# Side-chain replacements in an antibody Fv directed at a helix-turn-helix protein

The binder covers a surface of helices and connecting loops on a helix-turn-helix protein from Cohnella, where charged side chains lie among exposed leucines, a proline and a histidine. Every structure here is modelled, and every statement about binding rests on computation rather than experiment.

Target sequence: MRKTRIPSAKARDEDVLFHGLSERINGLYLQLDPEEREGQIMAKAKKYMRDHLGEPLTLEDVSRLTYVSRSHLSRLFRKRAGQTFLEYLTDLRIEEARRLLSEPGIKIYELAERLGYRDWKHFSRTFKDRTGYGPADYRANLSVKPSE

Starting Fv: VH: DVQLQESGPSLVKPSQTLSLTCSVTGDTNDFYYWSWIRKFPGNRLEYMGYVYVDDYANYNPSLKSRISITRDTSKNQYYLDLNSVTTEDTATYYCANDFFDYWGQGTLVTVSA VL: DIVLTQSPATLSVTPGNSVSLSCRASQSIGNSLHWYQQKSHESPRLLIKAGTIRESGIPSRFSGSGSGTDFTLSINSVETEDFGMYFCQQWKGASVTFGGGTKLEIK

Structure prediction before any mutation:
Amino acid sequence: MRKTRIPSAKARDEDVLFHGLSERINGLYLQLDPEEREGQIMAKAKKYMRDHLGEPLTLEDVSRLTYVSRSHLSRLFRKRAGQTFLEYLTDLRIEEARRLLSEPGIKIYELAERLGYRDWKHFSRTFKDRTGYGPADYRANLSVKPSE
Amino acid sequence: DVQLQESGPSLVKPSQTLSLTCSVTGDTNDFYYWSWIRKFPGNRLEYMGYVYVDDYANYNPSLKSRISITRDTSKNQYYLDLNSVTTEDTATYYCANDFFDYWGQGTLVTVSA
Amino acid sequence: DIVLTQSPATLSVTPGNSVSLSCRASQSIGNSLHWYQQKSHESPRLLIKAGTIRESGIPSRFSGSGSGTDFTLSINSVETEDFGMYFCQQWKGASVTFGGGTKLEIK
């Protein structure tokens, strides 16, 4: 009778546990019809992106959270959001920038860093391209009541 | 998946321009920065600069008078030009994406007369 | 420029033992520090991003800790495939710099 070899403790790690949890969550998604499943994946992805705007956020990070491949998630963004992941992330960051510019004392450099930009000049160019104003000018317009 | 491959000359003479190409395959729609990094003899790594998806570029200040990083989206290629090279520019050159989770294989460039 | 100082320069270890590698930044960089492994004749491989987040496919024996100026990469129960160079890297704002590296070698 052959002795059963006990697997090395080194073969048991967080990757094995995470994979098992991932399979259970993917199984729950597969119980839905395809349109509802895709909607749940996208809702979770969008929430995570909003909650982590200032981090070095990648499509790989979001694919890990939603338990779908990076390529599948990229296609879902195009299909369901009408945008690439990067286009959507940029829009979220600029939306948050507009909100944060109402805070007294925040510097444009600090705002850019909070929103995950490496370079405040690049942030300012992107912000102007999306809103029509540089960040400093945008803030000044928030402080001025609209003329009729 | 995404794959990066550097190409260009392995030998360049002092005072010439070093020109390298990074060819990228796979889905790149979700990468912001395309960077060049070099590793000198003795294992010191130096970040050289990036080009962003909207063609904005930024460079290491120590190189900014000599460097240009550009891209051609139709060919899915990114380019490094380093002018006026010296023997101190001898290094292995890498291209990488914005979080350096995908790197090219590296190409050794020797600058010598 | 933000200088990253890695210590020790060389670390000799017997497989099965645990080690810690240090990276110290010349000014606060929050959690904007990343760890890479580079074996001979290979490209660098991302291990840990944002100080503590293990990259997909990286064994759980690797972990990162620290914030601000002092960061640590820990390897529990070092395996023979872990020997090689380890680099820290920061990207805060427009500045991107690498540490000088720690060589992990067999004792």
């Amino acid at each position: 009778m052959r002795k059963t070899r006990i697997p090395s403790a080194k073969a048991r790690d967080e990757d094995v546990l995470f994979h098992g949890l991932s399979e259970r969550i993917n199984g729950l998604y597969l119980q839905l019809d395809p349109e509802e499943r895709e909607g749940q994946i996208m809702a979770k992805a969008k929430k995570y992106m909003r909650d982590h705007l200032g981090e070095p956020l990648t499509l790989e990070d979001v694919s890990r959270l939603t338990y779908v491949s990076r390529s599948h998630l990229s296609r879902l963004f195009r299909k369901r959001a009408g945008q690439t992941f990067l286009e959507y992330l940029t829009d979220l960051r600029i939306e948050e920038a507009r909100r944060l510019l109402s805070e007294p004392g925040i510097k444009i450099y600090e705002l850019a860093e909070r929103l995950g930009y490496r370079d405040w000049k690049h942030f300012s160019r992107t912000f102007k391209d999306r809103t029509g104003y540089g960040p400093a000018d945008y803030r000044a317009n928030l402080s001025v009541k609209p003329s009729e | 998946d995404v794959q990066l491959q550097e190409s260009g000359p392995s030998l360049v003479k002092p005072s010439q321009t070093l020109s390298l190409t990074c060819s990228v395959t796979g889905d790149t729609n979700d990468f912001y920065y395309w960077s060049w990094i070099r590793k000198f003899p003795g294992n010191r790594l130096e970040y050289m600069g990036y080009v962003y998806v909207d063609d904005y570029a930024n460079y290491n200040p120590s190189l900014k008078s000599r460097i240009s990083i550009t891209r051609d989206t139709s060919k899915n290629q990114y380019y490094l030009d380093l002018n006026s090279v010296t023997t101190e520019d001898t290094a292995t050159y890498y291209c990488a994406n914005d979080f350096f989770d995908y790197w090219g294989q590296g190409t050794l460039v020797t600058v010598s007369a | 420029d933000i200088v990253l100082t890695q210590s020790p320069a060389t670390l000799s270890v017997t497989p099965g033992n645990s080690v810690s590698l240090s990276c110290r930044a010349s000014q606060s960089i929050g959690n904007s520090l990343h760890w890479y492994q580079q074996k001979s004749h290979e490209s660098p491989r991302l291990l840990i991003k944002a100080g503590t987040i293990r990259e997909s496919g990286i064994p759980s024996r690797f972990s990162g800790s620290g914030s601000g100026t002092d960061f640590t990469l820990s390897i529990n129960s070092v395996e023979t495939e872990d020997f090689g160079m380890y680099f820290c890297q920061q990207w805060k704002g427009a500045s991107v710099t690498f540490g000088g590296g720690t060589k992990l070698e067999i004792k």

Numbering is sequential along each chain and follows no antibody convention. At the start, heavy-chain CDR-H1 meets target Leu59, Arg70 and Leu86, while CDR-H2 meets Asp119, His122 and Arg125. CDR-H3 rests on target Pro56 and Thr58, and light-chain CDR-L3 reaches Glu113 and Arg118. Each mutant is made from the current lead, initially this Fv, and compared with it.

## Heavy-chain tyrosine 52 to lysine

Under this replacement, the interface is predicted to weaken. Tyr52, in CDR-H2, lies against helical His122 of the target, whereas the lysine mutant has no reliable pose. Lysine probably fails to match the flat ring, and it brings positive charge toward an already basic helix. The replacement is dropped.

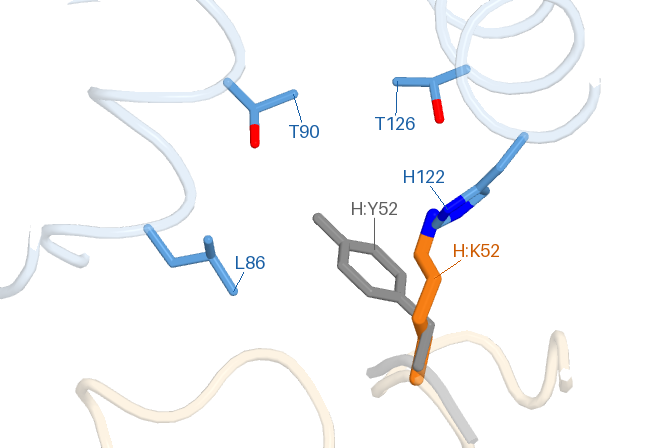
Heavy-chain tyrosine 52 to lysine, laid onto the earlier pose near target Leu86 and His122, with the old side chain gray, the new one orange and target residues blue. In every panel, a dashed line is a polar contact in that particular model; the text follows the consensus of the predictions, so the two can differ.

## Heavy-chain asparagine 29 to isoleucine, aspartate 30 to threonine, tyrosine 32 to glycine and tyrosine 56 to aspartate

This mutant is predicted to engage the target less strongly than the current lead, which stays. Asn29 only grazes the target, but Asp30 rests on Leu59, and Tyr32 covers Leu86 and Leu89 while hydrogen-bonding to the Leu57 backbone. Tyr56 lies across target Asp119, His122 and Arg125. The mutant cannot be placed confidently, plausibly because two rings disappear together.

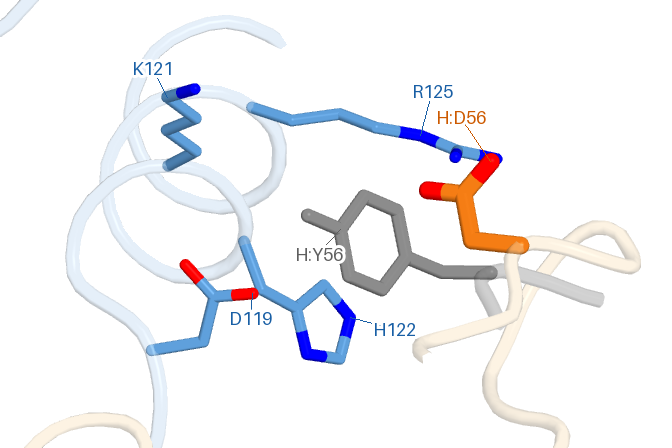
Heavy-chain tyrosine 56 to aspartate, laid onto the earlier pose beside target Asp119, Lys121, His122 and Arg125.

## Heavy-chain aspartate 54 to glutamine and phenylalanine 99 to aspartate; light-chain tryptophan 91 to histidine and glycine 93 to asparagine

With these replacements, the binder is expected to bind less strongly, and they are discarded. Heavy-chain Asp54 hydrogen-bonds to target His122, and Phe99 covers Pro56 and Thr58. Light-chain Trp91 leans on target Arg118, which Gly93 just brushes. No dependable pose emerges. A carboxylate seems a poor partner for proline, although the four effects cannot be separated.

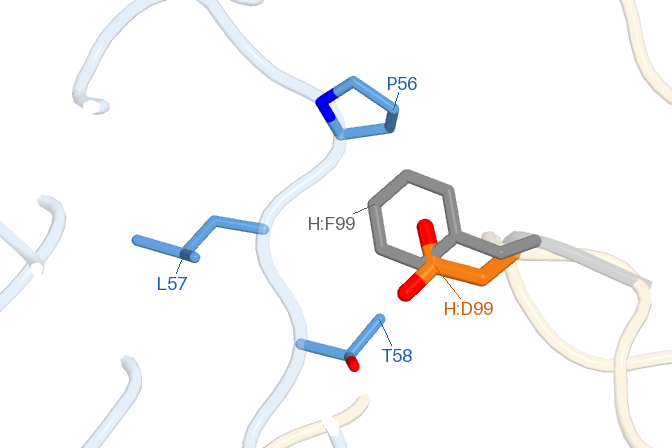
Heavy-chain phenylalanine 99 to aspartate, laid onto the earlier pose beside target Pro56, Leu57 and Thr58.

## Heavy-chain phenylalanine 31 to aspartate

Against the current lead, this mutant is predicted to be weaker and is set aside. Phe31, in CDR-H1, makes only glancing contact with target Arg70. An acid might seem to suit that neighbor, yet the mutant's placement is uncertain. The contacts do not explain the loss, though the ring may support its own loop.

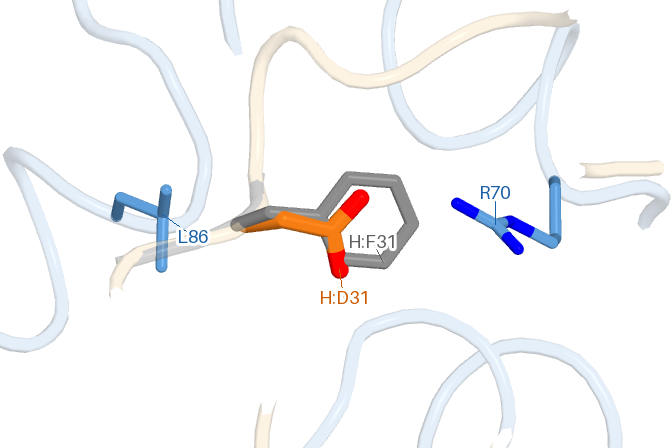
Heavy-chain phenylalanine 31 to aspartate, with target Arg70 and Leu86.

## Heavy-chain phenylalanine 99 to valine and phenylalanine 100 to glutamine

This CDR-H3 pair is a probable improvement in modelled binding and becomes the current lead. Val99 keeps the contact with target Pro56 but gives up Thr58. Gln100, replacing a ring with no steady contact, takes over Thr58 and forms a backbone hydrogen bond to Arg5.

The pose also shifts. Target Arg118 gains a salt bridge with heavy-chain Asp98, a hydrogen bond with heavy-chain Tyr47 and packing from light-chain Val96, while losing its backbone bond to light-chain Ala94. Fuller engagement of this loop arginine may explain the gain.

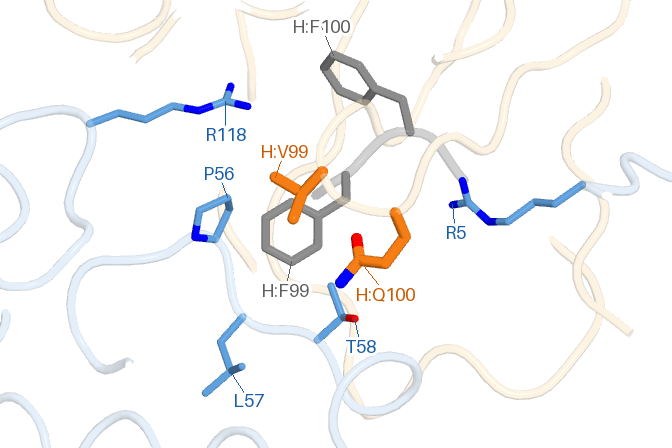
Heavy-chain phenylalanine 99 to valine and phenylalanine 100 to glutamine, with target Arg5, Pro56, Thr58 and Arg118.

## Light-chain serine 56 to glycine

Computationally, this mutant binds more favorably than the current lead and succeeds it. Ser56, in CDR-L2, sits against helical Arg64 of the target, which glycine scarcely reaches. Reduced contact does not itself explain a gain, but glycine may relieve crowding or let the backbone relax.

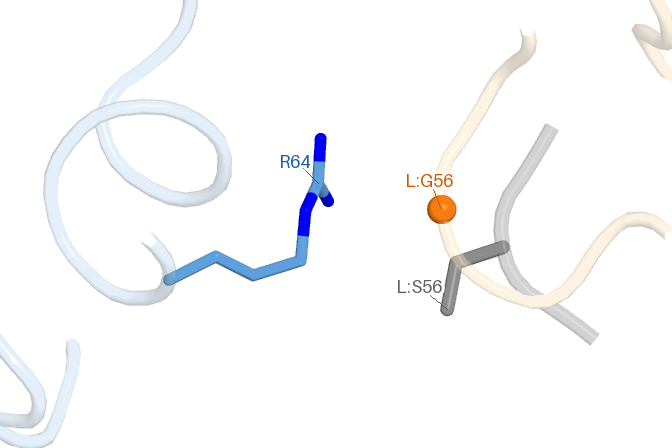
Light-chain serine 56 to glycine, beside target Arg64.

## Heavy-chain tyrosine 56 to aspartate

Under this replacement, now made alone, the interface is predicted to become far weaker, so tyrosine stays. Tyr56 hydrogen-bonds to target Asp119 and packs against that residue, His122 and Arg125. The mutant has no trustworthy pose. Aspartate removes the broad ring and probably sets one negative charge against another.

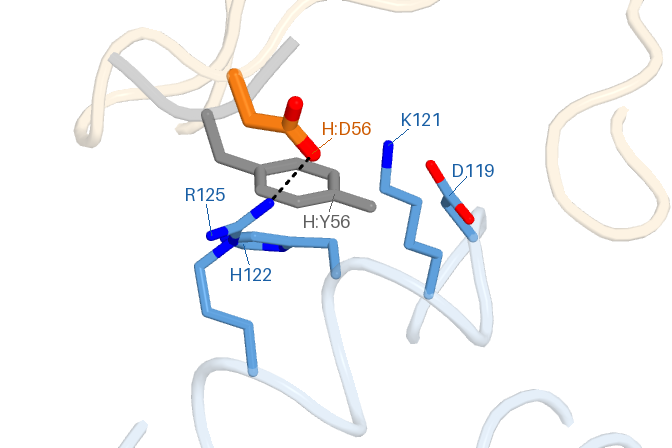
Heavy-chain tyrosine 56 to aspartate, with target Asp119, Lys121, His122 and Arg125.

## Heavy-chain tyrosine 33 to phenylalanine, tyrosine 52 to tryptophan, aspartate 54 to serine and aspartate 98 to glycine

This mutant is predicted to engage the target far less strongly than the current lead and is abandoned. Tyr33 and Asp98 hold target Arg118 by packing and a salt bridge, while Tyr52 and Asp54 hold His122. The mutant finds no settled position. Both rings remain aromatic, so the lost acids are plausible causes, though neither is tested alone.

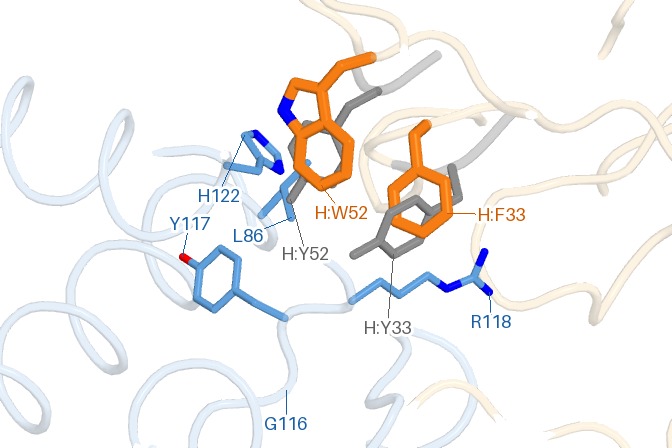
Heavy-chain tyrosine 52 to tryptophan and tyrosine 33 to phenylalanine, laid onto the earlier pose near target Arg118 and His122.

## Light-chain alanine 94 to aspartate

With this replacement, the binder is expected to bind much less strongly, and alanine is retained. Ala94, in CDR-L3, has no persistent contact in the current lead, yet aspartate leaves the pose unresolved. Lost contacts cannot explain this, but repulsion from nearby target Asp119 might.

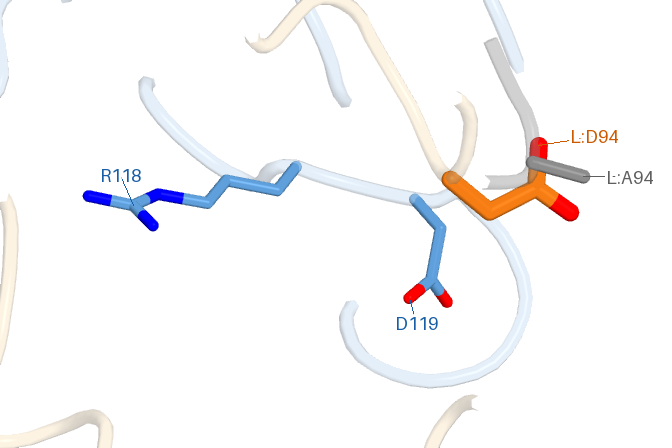
Light-chain alanine 94 to aspartate, near target Arg118 and Asp119.

## Heavy-chain asparagine 29 to glycine, tyrosine 32 to histidine, tyrosine 52 to phenylalanine and tyrosine 56 to histidine

Against the current lead, this mutant is predicted to be far weaker and goes no further. Asn29 is peripheral, but Tyr32 bonds to the backbone of target Leu57, Tyr52 meets His122, and Tyr56 bonds to Asp119. No convincing pose results. Three rings survive in altered form, suggesting that aromatic character alone is insufficient somewhere among these sites.

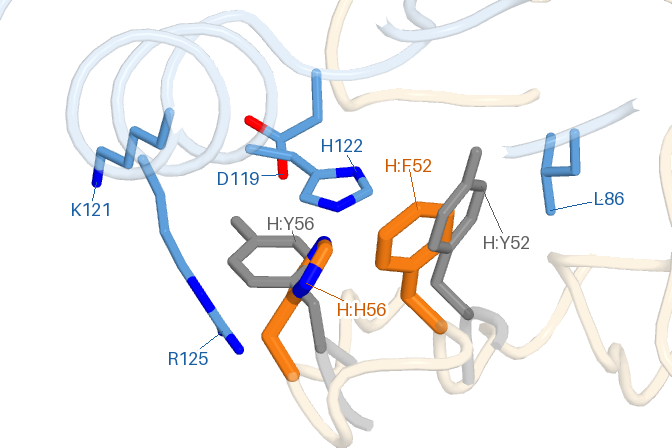
Heavy-chain tyrosine 56 to histidine and tyrosine 52 to phenylalanine, laid onto the earlier pose near target Asp119, His122 and Arg125.

## Heavy-chain aspartate 27 to phenylalanine, aspartate 30 to glutamate and tyrosine 50 to leucine; light-chain tryptophan 91 to glycine

This set is a probable large impairment of modelled binding and is not kept. Heavy-chain Asp27 and Asp30 engage target Arg70 through a backbone hydrogen bond and a salt bridge, while Tyr50 only skims the target. Light-chain Trp91 packs against target Pro56 and Arg118. The mutant's position is undetermined, perhaps because both regions are disturbed at once.

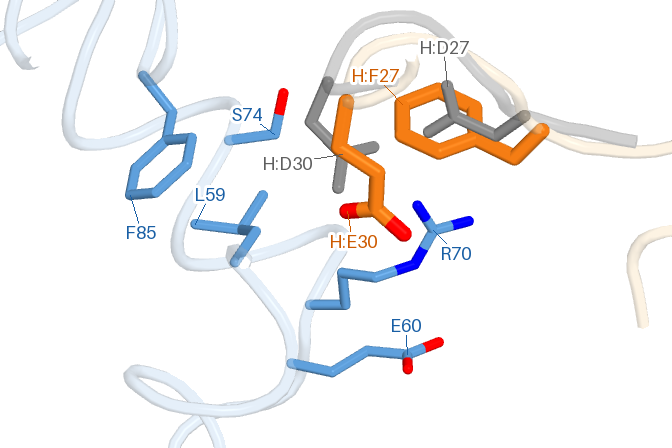
Heavy-chain aspartate 30 to glutamate and aspartate 27 to phenylalanine, laid onto the earlier pose near target Leu59, Arg70 and Ser74.

## Heavy-chain tyrosine 32 to proline, asparagine 58 to tyrosine and valine 99 to phenylalanine; light-chain isoleucine 53 to leucine

Computationally, this mutant binds more favorably and becomes the current lead. Heavy-chain Pro32 keeps the packing on target Leu86 without the bond to Leu57. Tyr58 exchanges asparagine's hydrogen bond to Asp119 for packing on Arg118, which heavy-chain Tyr33 releases. The restored Phe99 still meets target Pro56, and light-chain Leu53 eases away from target Glu55.

Heavy-chain Asp30 now hydrogen-bonds to target Ser74 and the Phe85 backbone, and heavy-chain Asp1 replaces it as the salt-bridge partner of Arg70. Proline may stiffen CDR-H1 in a useful shape, but its contribution is not isolated.

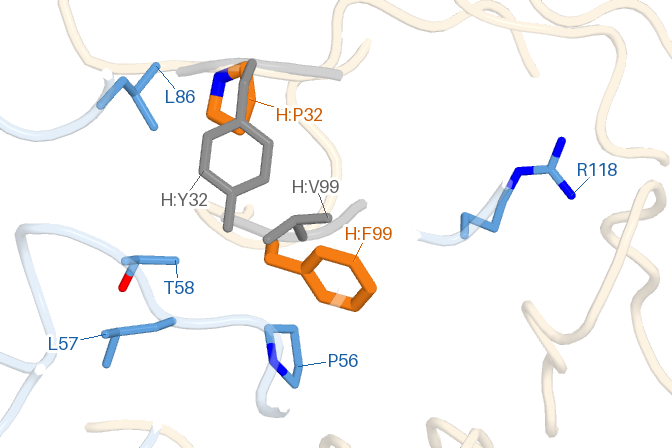
Heavy-chain tyrosine 32 to proline and valine 99 to phenylalanine, with target Pro56, Leu57 and Leu86.

## Heavy-chain phenylalanine 31 to tyrosine, tyrosine 33 to serine and tyrosine 56 to arginine; light-chain serine 95 to aspartate

Under these replacements, the interface is predicted to weaken greatly, and the current lead stands. Heavy-chain Phe31 now packs on target Arg70, and Tyr56 spans Asp119, Lys121, His122 and Arg125. Heavy-chain Tyr33 and light-chain Ser95 make only faint contact. The mutant lacks a credible pose. Arg56 could pair with Asp119, but probably suits the surrounding basic residues poorly.

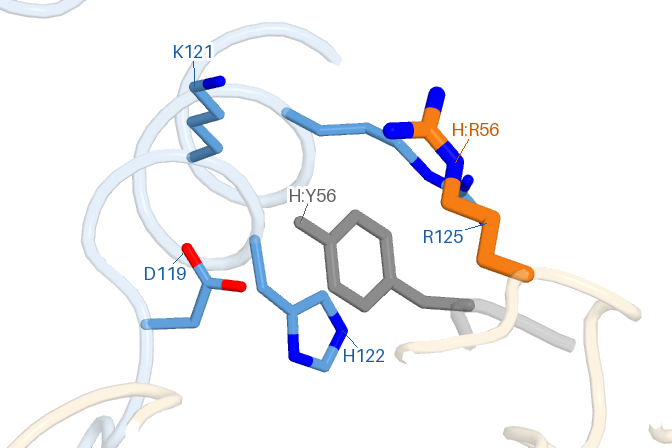
Heavy-chain tyrosine 56 to arginine, laid onto the earlier pose beside target Asp119, Lys121, His122 and Arg125.

## Heavy-chain phenylalanine 31 to serine and tyrosine 50 to serine; light-chain tryptophan 91 to glutamine and alanine 94 to glycine

This mutant is predicted to engage the target much less strongly than the current lead and is passed over. Heavy-chain Ser31 loses the packing on target Arg70, and Ser50 keeps a hydrogen bond to Arg118 but no longer packs on it. Light-chain Gln91 still meets Arg118, and Gly94 adds a backbone bond to it.

In the shifted pose, that arginine also gains heavy-chain Tyr33, Tyr47 and Tyr52 as partners. However, heavy-chain Asp1 loses target Arg70, Asp30 loses its bond to the Leu86 backbone, and Asp54 stops packing on His122. Extra hydrogen bonds at one residue apparently cannot repay lost rings and contacts elsewhere.

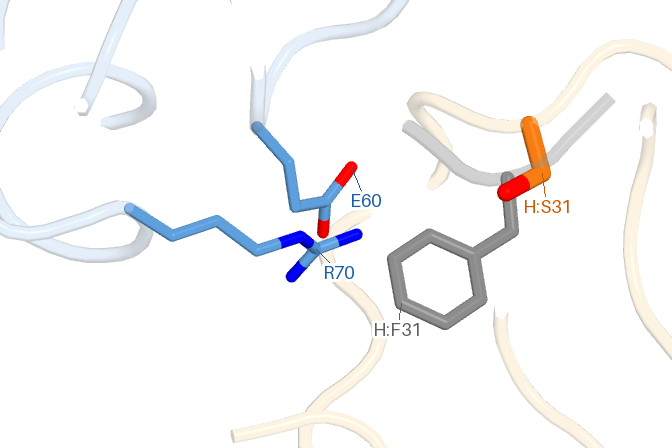
Heavy-chain phenylalanine 31 to serine, with target Glu60 and Arg70.

## Heavy-chain asparagine 29 to arginine; light-chain glutamate 55 to methionine, tryptophan 91 to glutamate and serine 95 to lysine

With these replacements, the binder is expected to bind more strongly, and all are kept. Light-chain Glu91 turns tryptophan's packing on target Arg118 into a salt bridge, and Met55 removes a negative charge close to target Asp61. Neither Met55 nor light-chain Lys95 makes steady contact. Heavy-chain Arg29 approaches target Arg75, a like-charge pairing that is unlikely to help.

As the pose shifts, heavy-chain Asp27 bonds to target Ser71, and Tyr33 and Tyr47 engage Arg118. Heavy-chain Tyr58 and light-chain Gly93 release that arginine, and heavy-chain Asp54 loses its packing on His122. Better charge matching plausibly underlies the gain, although no single replacement can be credited.

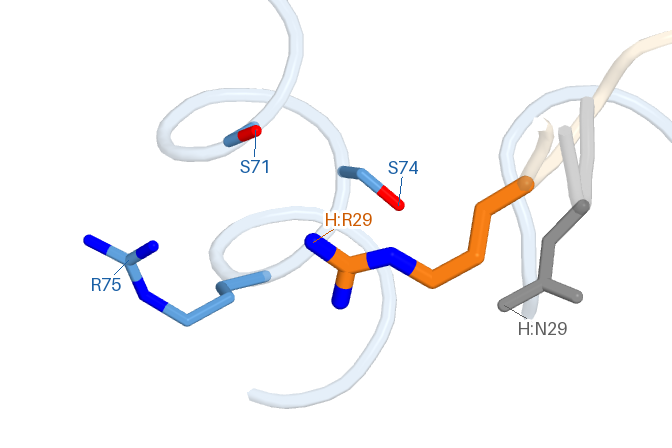
Heavy-chain asparagine 29 to arginine, with the old binder laid onto the new pose beside target Ser71, Ser74 and Arg75.

## The resulting design and its target

This last mutant is the best overall, with a confidently modelled interface and far better predicted binding than the starting Fv. It carries heavy-chain Arg29, Pro32, Tyr58 and Gln100, and light-chain Leu53, Met55, Gly56, Glu91 and Lys95.

Final Fv: VH: DVQLQESGPSLVKPSQTLSLTCSVTGDTRDFPYWSWIRKFPGNRLEYMGYVYVDDYAYYNPSLKSRISITRDTSKNQYYLDLNSVTTEDTATYYCANDFQDYWGQGTLVTVSA VL: DIVLTQSPATLSVTPGNSVSLSCRASQSIGNSLHWYQQKSHESPRLLIKAGTLRMGGIPSRFSGSGSGTDFTLSINSVETEDFGMYFCQQEKGAKVTFGGGTKLEIK

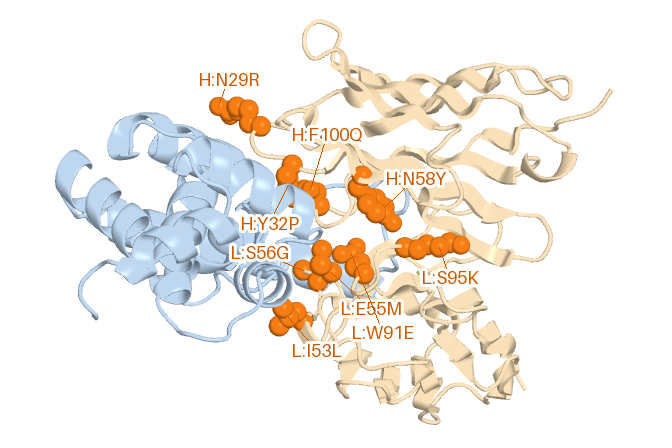
The final complex, with the target pale blue, the binder pale orange and side chains that differ from the start as orange spheres.

The predictions favor surrounding target Arg118 with acids and rings: heavy-chain Asp98 and light-chain Glu91 for salt bridges, and heavy-chain Tyr33, Tyr47, Tyr50 and Phe99 for packing or hydrogen bonding. At target Asp119, His122 and Arg125, they favor heavy-chain Tyr52 and Tyr56, with Asp54 as a polar partner.

Target Pro56 and Leu86 suit nonpolar contact, supplied by heavy-chain Phe99 and Pro32. Around target Arg70, Ser71 and Ser74, the favored design keeps heavy-chain Asp27, Asp30 and Phe31. Target Asp61 and Glu113 pair with light-chain Lys49 and Lys92, while glycine is preferred to serine at light-chain position 56, facing Arg64.

The clearest things to avoid, each predicted to weaken binding on its own, are lysine at heavy-chain position 52 and aspartate at heavy-chain positions 31 and 56 or light-chain position 94. On this mixed surface, the predictions favor charge only where it meets a specific partner and leaves the important aromatic contacts intact.